Engineer: The target is the uncharacterized protein AF_1724 from Archaeoglobus fulgidus: MEEKFRNCILGLAVGDALGMPVEGLSIENIRQLYGEVRDFLPSPYGDLNAGEWTDDTEQMVVLAESILETVYFDPENFAERLKRWFLETNSRRIGPSSTKAISNLMRGVHWTRAGVFSDTCGAAMRVAPIGLVYHFSLNLVERYAEISARVTHTGTAAIGGAVAVAVAIACNVLDFSDEEMLEEVLRRVEAYDNLLAEKIRYANEISDRDVEYAVEKLGNSISSLDVVPMAFYSYFAGKDFEESLIKAVNAGGDADSIAAICGAIKGAKGFAIPERWLEGLKDREFLEELATKLYELHMRIVKLT

The starting nanobody is: QVQLQESGGGLVQAGGSLRLSCAASGFISNSSAMGWYRQAPGKEREFVATIVDGGDTFYADSVKGRFTISRDNAKNTVYLQMNSLKPEDTAVYYCAAMYTEGETYTEYWGQGTQVTVSS

Predicted complex (target, then binder):
Amino acid sequence: MEEKFRNCILGLAVGDALGMPVEGLSIENIRQLYGEVRDFLPSPYGDLNAGEWTDDTEQMVVLAESILETVYFDPENFAERLKRWFLETNSRRIGPSSTKAISNLMRGVHWTRAGVFSDTCGAAMRVAPIGLVYHFSLNLVERYAEISARVTHTGTAAIGGAVAVAVAIACNVLDFSDEEMLEEVLRRVEAYDNLLAEKIRYANEISDRDVEYAVEKLGNSISSLDVVPMAFYSYFAGKDFEESLIKAVNAGGDADSIAAICGAIKGAKGFAIPERWLEGLKDREFLEELATKLYELHMRIVKLT
Amino acid sequence: QVQLQESGGGLVQAGGSLRLSCAASGFISNSSAMGWYRQAPGKEREFVATIVDGGDTFYADSVKGRFTISRDNAKNTVYLQMNSLKPEDTAVYYCAAMYTEGETYTEYWGQGTQVTVSS
């Protein structure tokens, strides 16, 4: 169980760092520049070195540290920590919806109203700690994922995307089959956004098709309607962690978010991460320690009940 | 469009005080946040203190209790009162203002002012 927590957190960061250099590129552009991305690369803009991750991993850390402080999810604590993170981070890759929502929080708007009507994937990309810590109750995972999304996003696909990812992670920690996990995800997601649920189902149905076909059918934009189904496609299409992440990164578009989410879900299943990626990952020991703290918190909650 | 004018830097002995000022000029309304960042030689720029539009203040742990940020909304100016200065506080201090207009987010930065704390 602890290894699944570790591989989920590290897998998210690995996916983020793998996708970082090709964010915004088409499959054709990636093919022309790199052939196929298989390893960490430096940013073409000079802002990040090979193996460095972005706001996806940073916001996941913010959510994790909030839960470590409050034990149960507290949206007021998370909103306060988001404001502090936004002011303190050197990251320049913060999404526009998150930026606007955090600006509202800084203006004194209560967290119940600060979120923006947007379907971008910022809520889904950070939600992994909720799926890990609260996996003993899928209903609690769903509720906390929804509330955590609403702090920044009120779009139905954004909320449904956060629920999908958190529930998939929880199911994978519980050793559900892929079919059982997908059934739980779809049942819950359809209550939020029917199109998202249909695209996630279709991502499984086309898992034997290549990445170019999947991007044509599912999309690769920053929308949760594209990113979340593409992450599920990549999860189903790969035989192991490495194959899934290579498919996710080479989808292009919002590649760092697609790969971060795929890496989290795949890692939660217990798939081993290639050592070469862990050796090159920025702040690997910090992320391992974070995962250990989340596992110890889970064990504390379960033993007290 | 927004210009930030910093003042108040200089040389001071350890244990001393300085007050930095940053005046914002331009036709954009009040910022979401205004504050101070610093960069010591050979180090990355780091957060020092910010006051947000809602009135809350945030401080780096290294300066908490010694530095105080304040705002004069009538003058569109923020101040950083730096007390009990240490050699480790030696850096270039940058004023920053964060603005949101419609769907556009913009950061403005001052030119920086040198603060040197002698032992």
């Amino acid at each position: 169980m602890e290894e699944k927590f570790r591989n989920c957190i590290l897998g998210l960061a690995v996916g983020d760092a793998l996708g970082m250099p090709v964010e915004g590129l088409s499959i054709e552009n990636i093919r022309q520049l790199y052939g196929e991305v298989r390893d960490f690369l430096p940013s073409p803009y000079g802002d990040l070195n090979a193996g460095e991750w972005t706001d996806d991993t940073e916001q996941m850390v913010v959510l994790a540290e909030s839960i470590l402080e409050t034990v149960y999810f507290d949206p007021e604590n998370f909103a306060e920590r988001l404001k502090r993170w936004f002011l303190e981070t050197n990251s320049r890759r913060i999404g526009p919806s998150s930026t606007k929502a955090i600006s509202n929080l800084m203006r004194g708007v209560h967290w119940t109203r600060a979120g923006v009507f947007s379907d971008t994937c910022g809520a889904a990309m950070r939600v992994a700690p909720i799926g890990l810590v609260y996996h003993f109750s899928l209903n609690l995972v769903e509720r906390y994922a929804e509330i955590s999304a609403r702090v920044t996003h009120t779009g139905t696909a954004a909320i449904g995307g956060a629920v999908a990812v958190a529930v998939a992670i929880a199911c994978n920690v519980l050793d559900f089959s892929d079919e059982e996990m997908l059934e739980e995800v779809l049942r819950r997601v359809e209550a939020y956004d029917n199109l998202l649920a249909e695209k996630i189902r279709y991502a499984n149905e086309i898992s034997d098709r290549d990445v170019e076909y999947a991007v044509e059918k599912l999309g690769n934009s920053i929308s949760s309607l594209d990113v979340v189904p593409m992450a599920f496609y990549s999860y189903f299409a790969g035989k192991d962690f490495e194959e899934s992440l290579i498919k996710a990164v080479n989808a292009g578009g919002d590649a760092d978010s697609i790969a971060a989410i795929c890496g989290a879900i795949k890692g939660a299943k217990g798939f081993a991460i290639p050592e070469r990626w862990l050796e090159g990952l920025k702040d690997r020991e910090f992320l391992e320690e974070l995962a250990t703290k989340l596992y110890e918190l889970h064990m504390r909650i379960v033993k007290l009940t | 469009q927004v210009q930030l004018q910093e003042s108040g830097g200089g040389l001071v002995q350890a244990g001393g005080s300085l007050r930095l000022s940053c005046a914002a000029s331009g036709f954009i309304s009040n910022s979401s946040a205004m504050g101070w960042y610093r960069q010591a030689p050979g180090k990355e720029r780091e957060f020092v203190a910010t006051i947000v539009d809602g009135g809350d203040t945030f401080y780096a742990d290294s300066v908490k209790g010694r530095f105080t940020i304040s705002r004069d909304n009538a003058k569109n100016t923020v101040y950083l009162q730096m007390n009990s200065l240490k050699p480790e506080d030696t850096a270039v201090y940058y004023c920053a203002a964060m603005y949101t207009e419609g769907e556009t987010y913009t950061e403005y930065w001052g030119q920086g002012t040198q603060v040197t704390v002698s032992s």

Analyst: Every structure and effect discussed here is a computed prediction, and none rests on a binding measurement.

Engineer: Numbering each chain sequentially, what does G102→W do in the binder's CDR3?

Analyst: It is expected to reduce affinity. The glycine only grazes target K100, and with tryptophan there the nanobody has no reliably predicted placement. The loop may need glycine's flexibility or lack room for a large ring, but the contacts do not settle it. G102 stays.

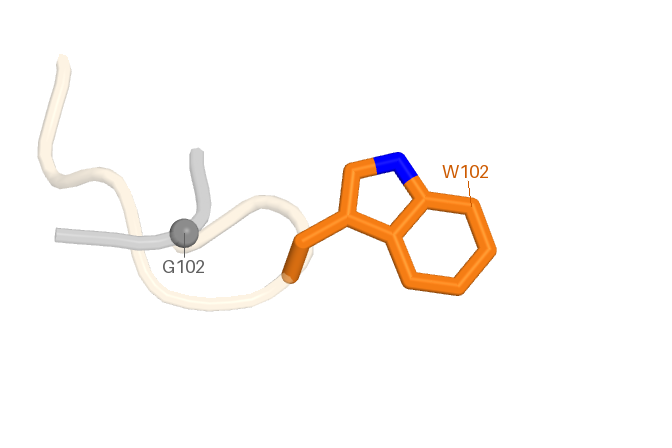
G102→W in close-up, with the old side chain gray and the new one orange; target residues, blue in close-ups, are too distant to appear here. These views use one predicted model apiece and draw its polar contacts as dashes; the text counts only contacts that most of the models share.

Engineer: What about V52→I in CDR2?

Analyst: A large reduction in affinity is expected. The valine rests against target M106, whereas the isoleucine mutant cannot be positioned with confidence. Isoleucine is also hydrophobic and branched but has an extra carbon, which suggests that space beside M106 is tight. The parent sequence keeps valine.

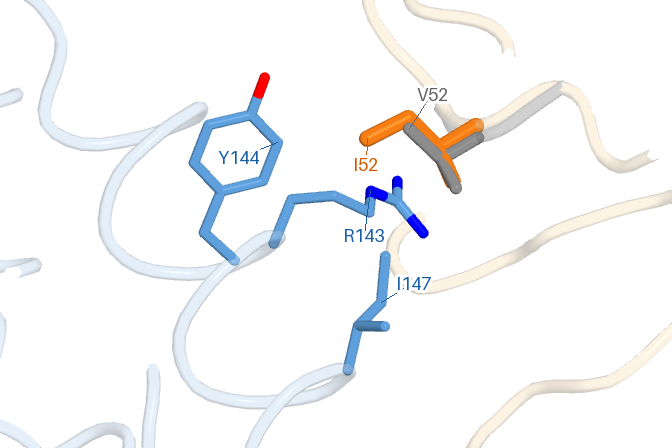
V52→I, with the old binder laid onto the new pose and target R143, Y144 and I147 drawn.

Engineer: And T100→Q in CDR3?

Analyst: That mutant is expected to reduce affinity sharply and is set aside. The threonine hydrogen-bonds to target S103, and with glutamine no dependable binding arrangement emerges. Glutamine can form hydrogen bonds too, so its greater length or lack of threonine's branched shape may be the difficulty.

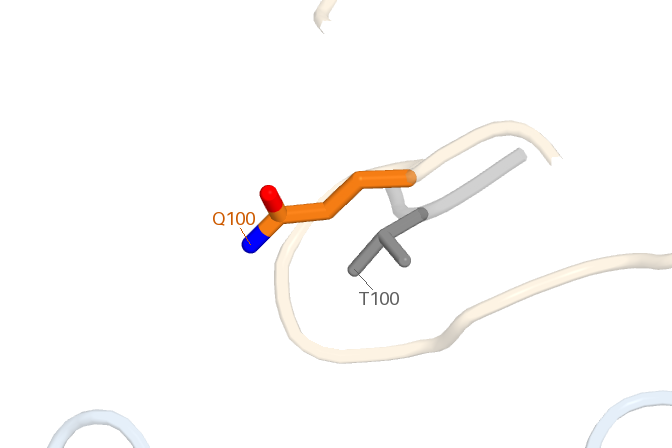
T100→Q, with the old binder laid onto the new pose and no target residue near enough to draw.

Engineer: How does S32→D in CDR1 fare?

Analyst: It is expected to enhance affinity greatly. The serine lies against target S103 and M106. Aspartate keeps that packing while adding a hydrogen bond to S103 and a salt bridge to target R107, so a short, negative side chain seems well matched to this neighboring hydroxyl and positive charge. Elsewhere, binder T100 gains packing with target S103, and binder E103 with target P96. This mutant becomes the parent sequence.

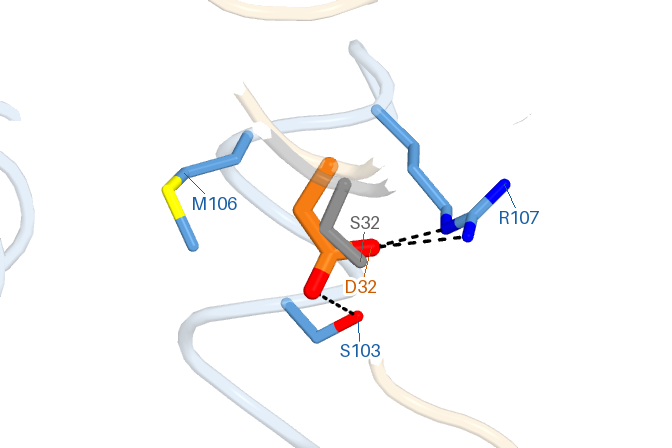
S32→D beside target S103, M106 and R107.

Engineer: What happens with N30→D/D32→L/T100→Q?

Analyst: Affinity is expected to fall steeply, so the parent sequence stands. Beforehand, the binder's N30 backbone hydrogen-bonds to target R107, D32 pairs with that arginine, and T100 sits against target K100 and S103. The mutant has no trustworthy pose. Leucine cannot make a salt bridge, and T100→Q is unfavorable alone, so both are plausible causes, though the effects cannot be separated here.

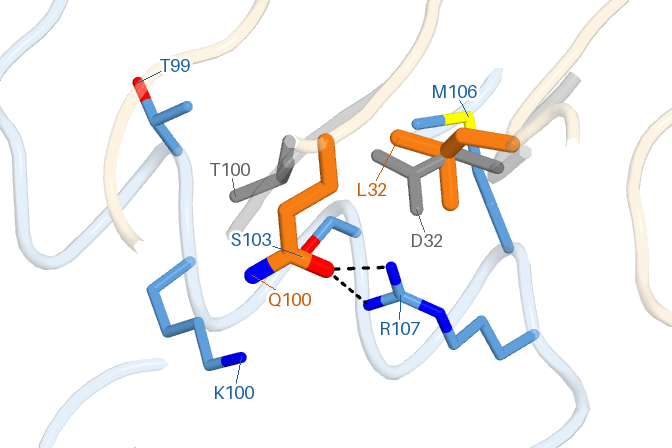
D32→L/T100→Q with target T99, K100, S103, M106 and R107.

Engineer: What about N30→K/Y59→D/G102→E, with a mutation in each CDR?

Analyst: Predicted affinity is essentially unchanged. Binder K30 keeps the bond to target R107, as a backbone contact can with different side chains. Binder position 59 goes from a backbone hydrogen bond with target R84 to a marginal contact, and E102 has no steady partner where glycine brushed target K100.

Elsewhere, binder R45 gains a hydrogen bond to target N90 as binder E44 loses its own. Binder E103 gains contact with target K100, while binder D61 loses its salt bridge to target R84. These shifts may offset each other, and the mutations are not carried forward.

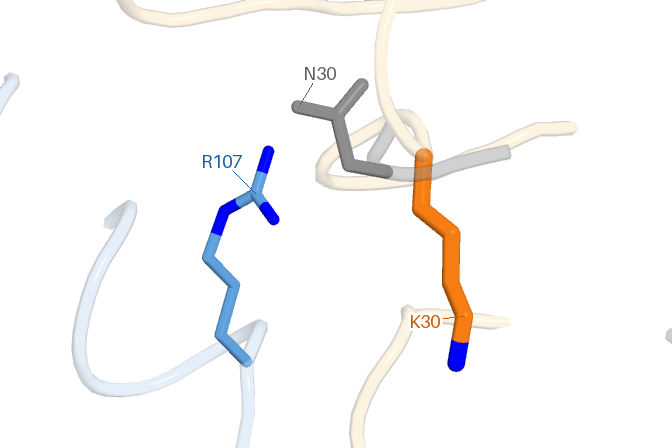
N30→K next to target R107.

Engineer: How does D53→Q/Y105→W compare?

Analyst: Affinity is expected to stay about level. In CDR2, Q53 retains the aspartate's backbone bond to target M106 and its contact with R107, and adds a hydrogen bond to that arginine. In CDR3, the larger ring at 105 still meets target F86 but trades T99 for M106. Binder E44 loses its bond to target N90. The pair appears tolerated without a net benefit, and the parent sequence is retained.

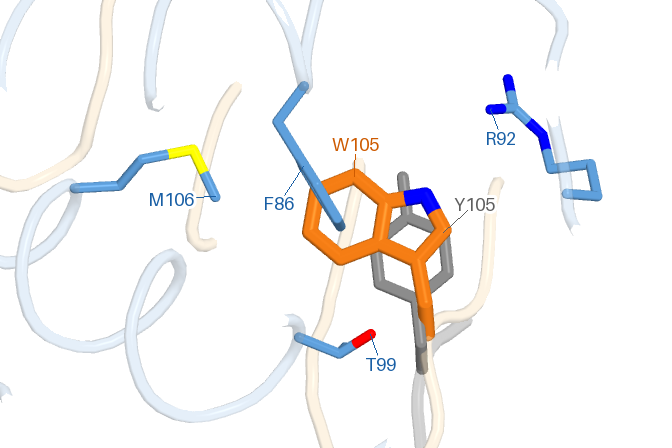
Y105→W among target F86, R92, T99 and M106.

Engineer: What does N30→Q/T50→A/E103→M do?

Analyst: A large enhancement of affinity is expected, making this the new parent sequence. Binder Q30 preserves the backbone bond to target R107, and A50 in CDR2 touches target L87 as threonine did. In CDR3, glutamate at 103 lies against target P96, while methionine reaches both P96 and K100.

Methionine's flexible, nonpolar chain plausibly suits the proline ring and the lysine's hydrocarbon stem, and alanine removes a hydroxyl from beside a leucine. No mutant isolates these changes, however, so the credit belongs to the set.

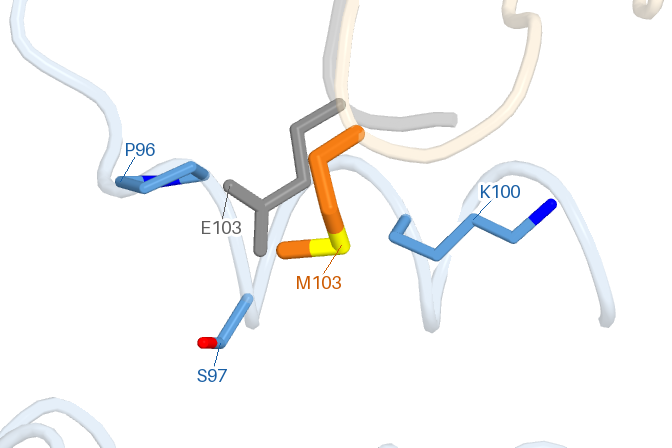
E103→M with target P96, S97 and K100.

Engineer: On that background, what about V52→N?

Analyst: It is expected to reduce affinity severely and is dropped. Valine's contact with target M106 gives way to an uncertain placement of the whole binder. Asparagine is more polar and differently shaped, so it may be a poor partner for the methionine side chain.

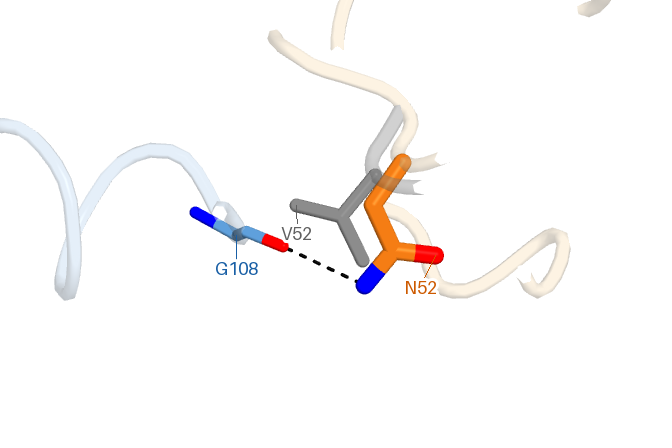
V52→N, with the old binder laid onto the new pose and target G108 drawn.

Engineer: And the combination V52→N/M103→N?

Analyst: Here too, much lower affinity is expected. Binder N52 hydrogen-bonds to the backbone of target M106 but gives up valine's packing, and N103 only skims target P96 and K100. Binder D32 loses contact with M106, and binder D53 loses both its backbone bond to M106 and its contact with target R107.

New packing appears between binder D32 and target R107, binder F58 and target M106, and binder T100 and target K100, but apparently does not compensate. The parent sequence is unchanged.

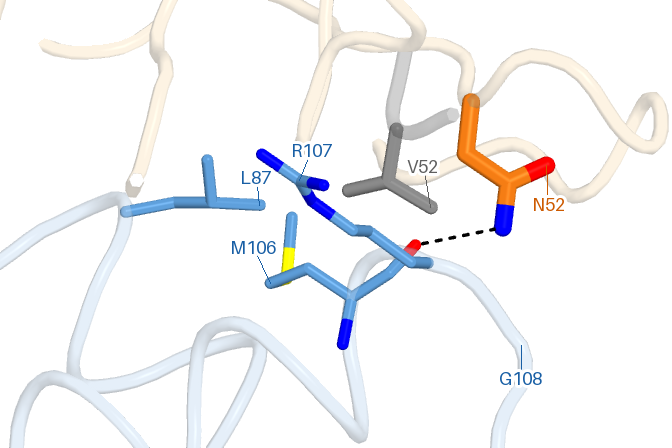
V52→N near target L87, M106, R107 and G108.

Engineer: What comes of V52→T/F58→Y, both in CDR2?

Analyst: The pair is expected to enhance affinity slightly. Threonine has nearly valine's shape, and it keeps the packing against target M106 while hydrogen-bonding to that residue's backbone. Taken with isoleucine and asparagine, this suggests that size and shape matter most at binder position 52.

Binder Y58 keeps phenylalanine's contacts with target E80, K83, R84 and L87 and, now carrying a hydroxyl, adds hydrogen bonds to E80 and K83. Either mutation could supply the small gain, and both enter the parent sequence.

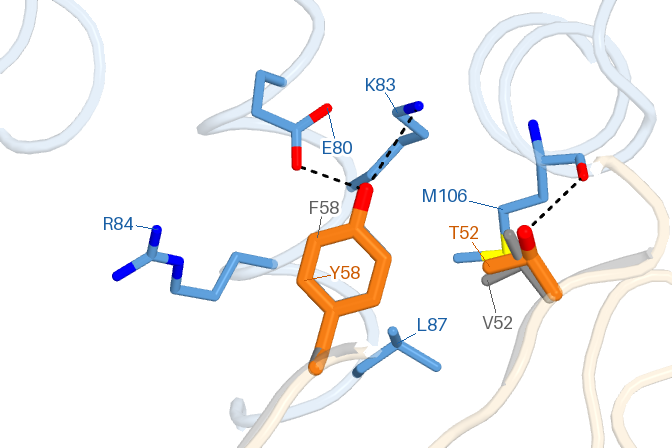
V52→T/F58→Y with target E80, K83, R84, L87 and M106.

Engineer: How about S31→Q/Y105→F/E107→Y?

Analyst: Reduced affinity is expected, so none is kept. Binder position 31 stays at the fringe of target R107. F105, lacking tyrosine's hydroxyl, holds on to target F86 but loses T99. Binder position 107 exchanges a faint contact with target R92 for faint ones with F86 and L87.

Binder Q30 also loses its bond to target R107, binder Y58 its packing with target E80, and binder M103 its contact with target K100. The loosening is widespread and cannot be assigned to one mutation.

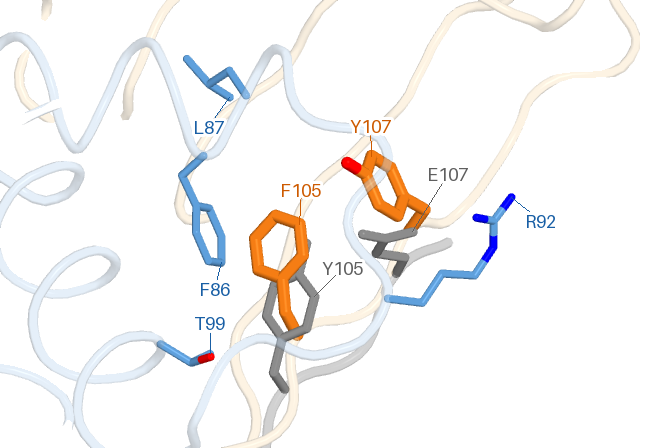
Y105→F/E107→Y with target F86, L87, R92 and T99.

Engineer: What is the effect of D53→Y?

Analyst: Little change in affinity is expected. Tyrosine leans on target R107 as aspartate does, but the backbone bond to target M106 disappears. A ring against arginine might make up for that loss, though the contacts do not establish it. D53 stays.

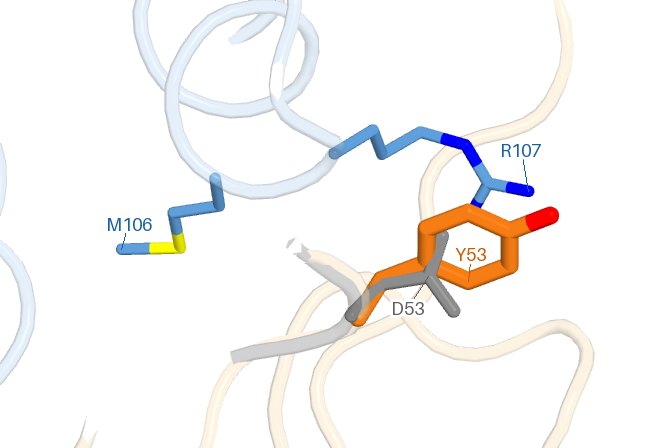
D53→Y beside target M106 and R107.

Engineer: And T100→E?

Analyst: This is expected to reduce affinity greatly. Glutamate forms a salt bridge with target K100 and lies against K100 and S103, but lacks threonine's hydrogen bond to S103. Although binder D32 gains packing with target R107, binder T52 loses its bond to target M106, binder Y58 its packing with target E80, and binder M103 its contact with K100. As with glutamine, a longer side chain may upset the surrounding fit, here at a cost the salt bridge does not repay. T100 stays.

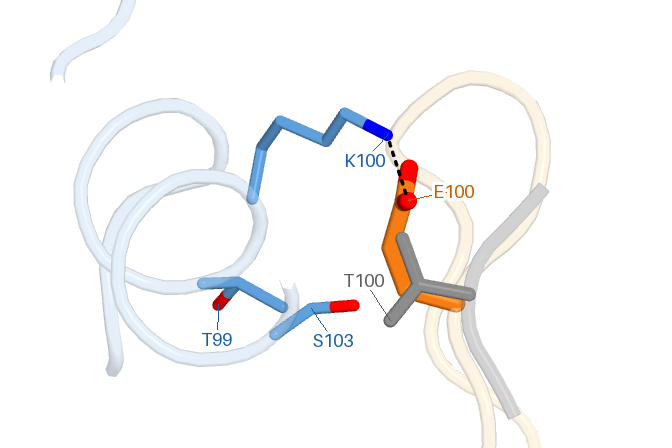
T100→E with target T99, K100 and S103.

Engineer: Which design ranks highest overall?

Analyst: The one carrying N30→Q/S32→D/T50→A/V52→T/F58→Y/E103→M. It is expected to have far higher affinity than the starting nanobody, and its interface is predicted with confidence. Its sequence is: QVQLQESGGGLVQAGGSLRLSCAASGFISQSDAMGWYRQAPGKEREFVAAITDGGDTYYADSVKGRFTISRDNAKNTVYLQMNSLKPEDTAVYYCAAMYTEGMTYTEYWGQGTQVTVSS

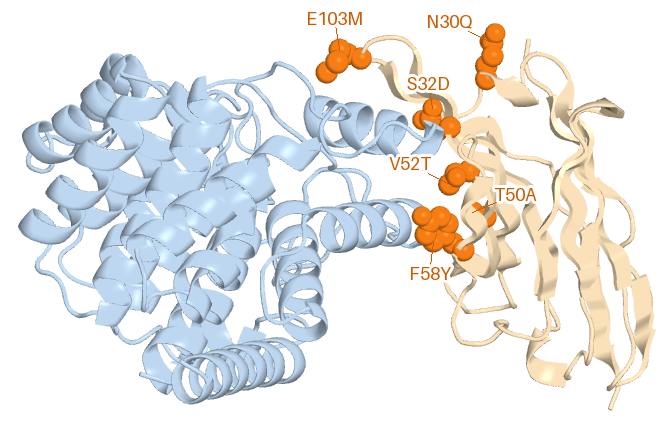
The whole final complex, with the target pale blue, the binder pale orange and side chains that differ from the start as orange spheres.

Engineer: What does this target want from a binder?

Analyst: The predictions favor a close fit around target S103, M106 and R107. The clearest preference is for aspartate at binder position 32, supported by threonine at 100, threonine or valine at 52, and backbone hydrogen bonds from positions 30, 53 and 54.

Along the target's E80 to E88 stretch, the favored design uses aromatic residues: binder Y58 across target E80, K83, R84 and L87, and binder Y105 against target F86 and nearby T99. Binder Y37 and F47 meet target L87, and binder D56 pairs with target K83, although no mutant tests them. Methionine at binder 103, against target P96, K100 and V116, is favored in company with A50 and Q30, while position 53 accepts varied side chains.

The predictions argue against tryptophan at binder 102, isoleucine or asparagine at 52, and glutamine or glutamate at 100. They favor added hydrogen bonds and salt bridges only where the surrounding packing is preserved.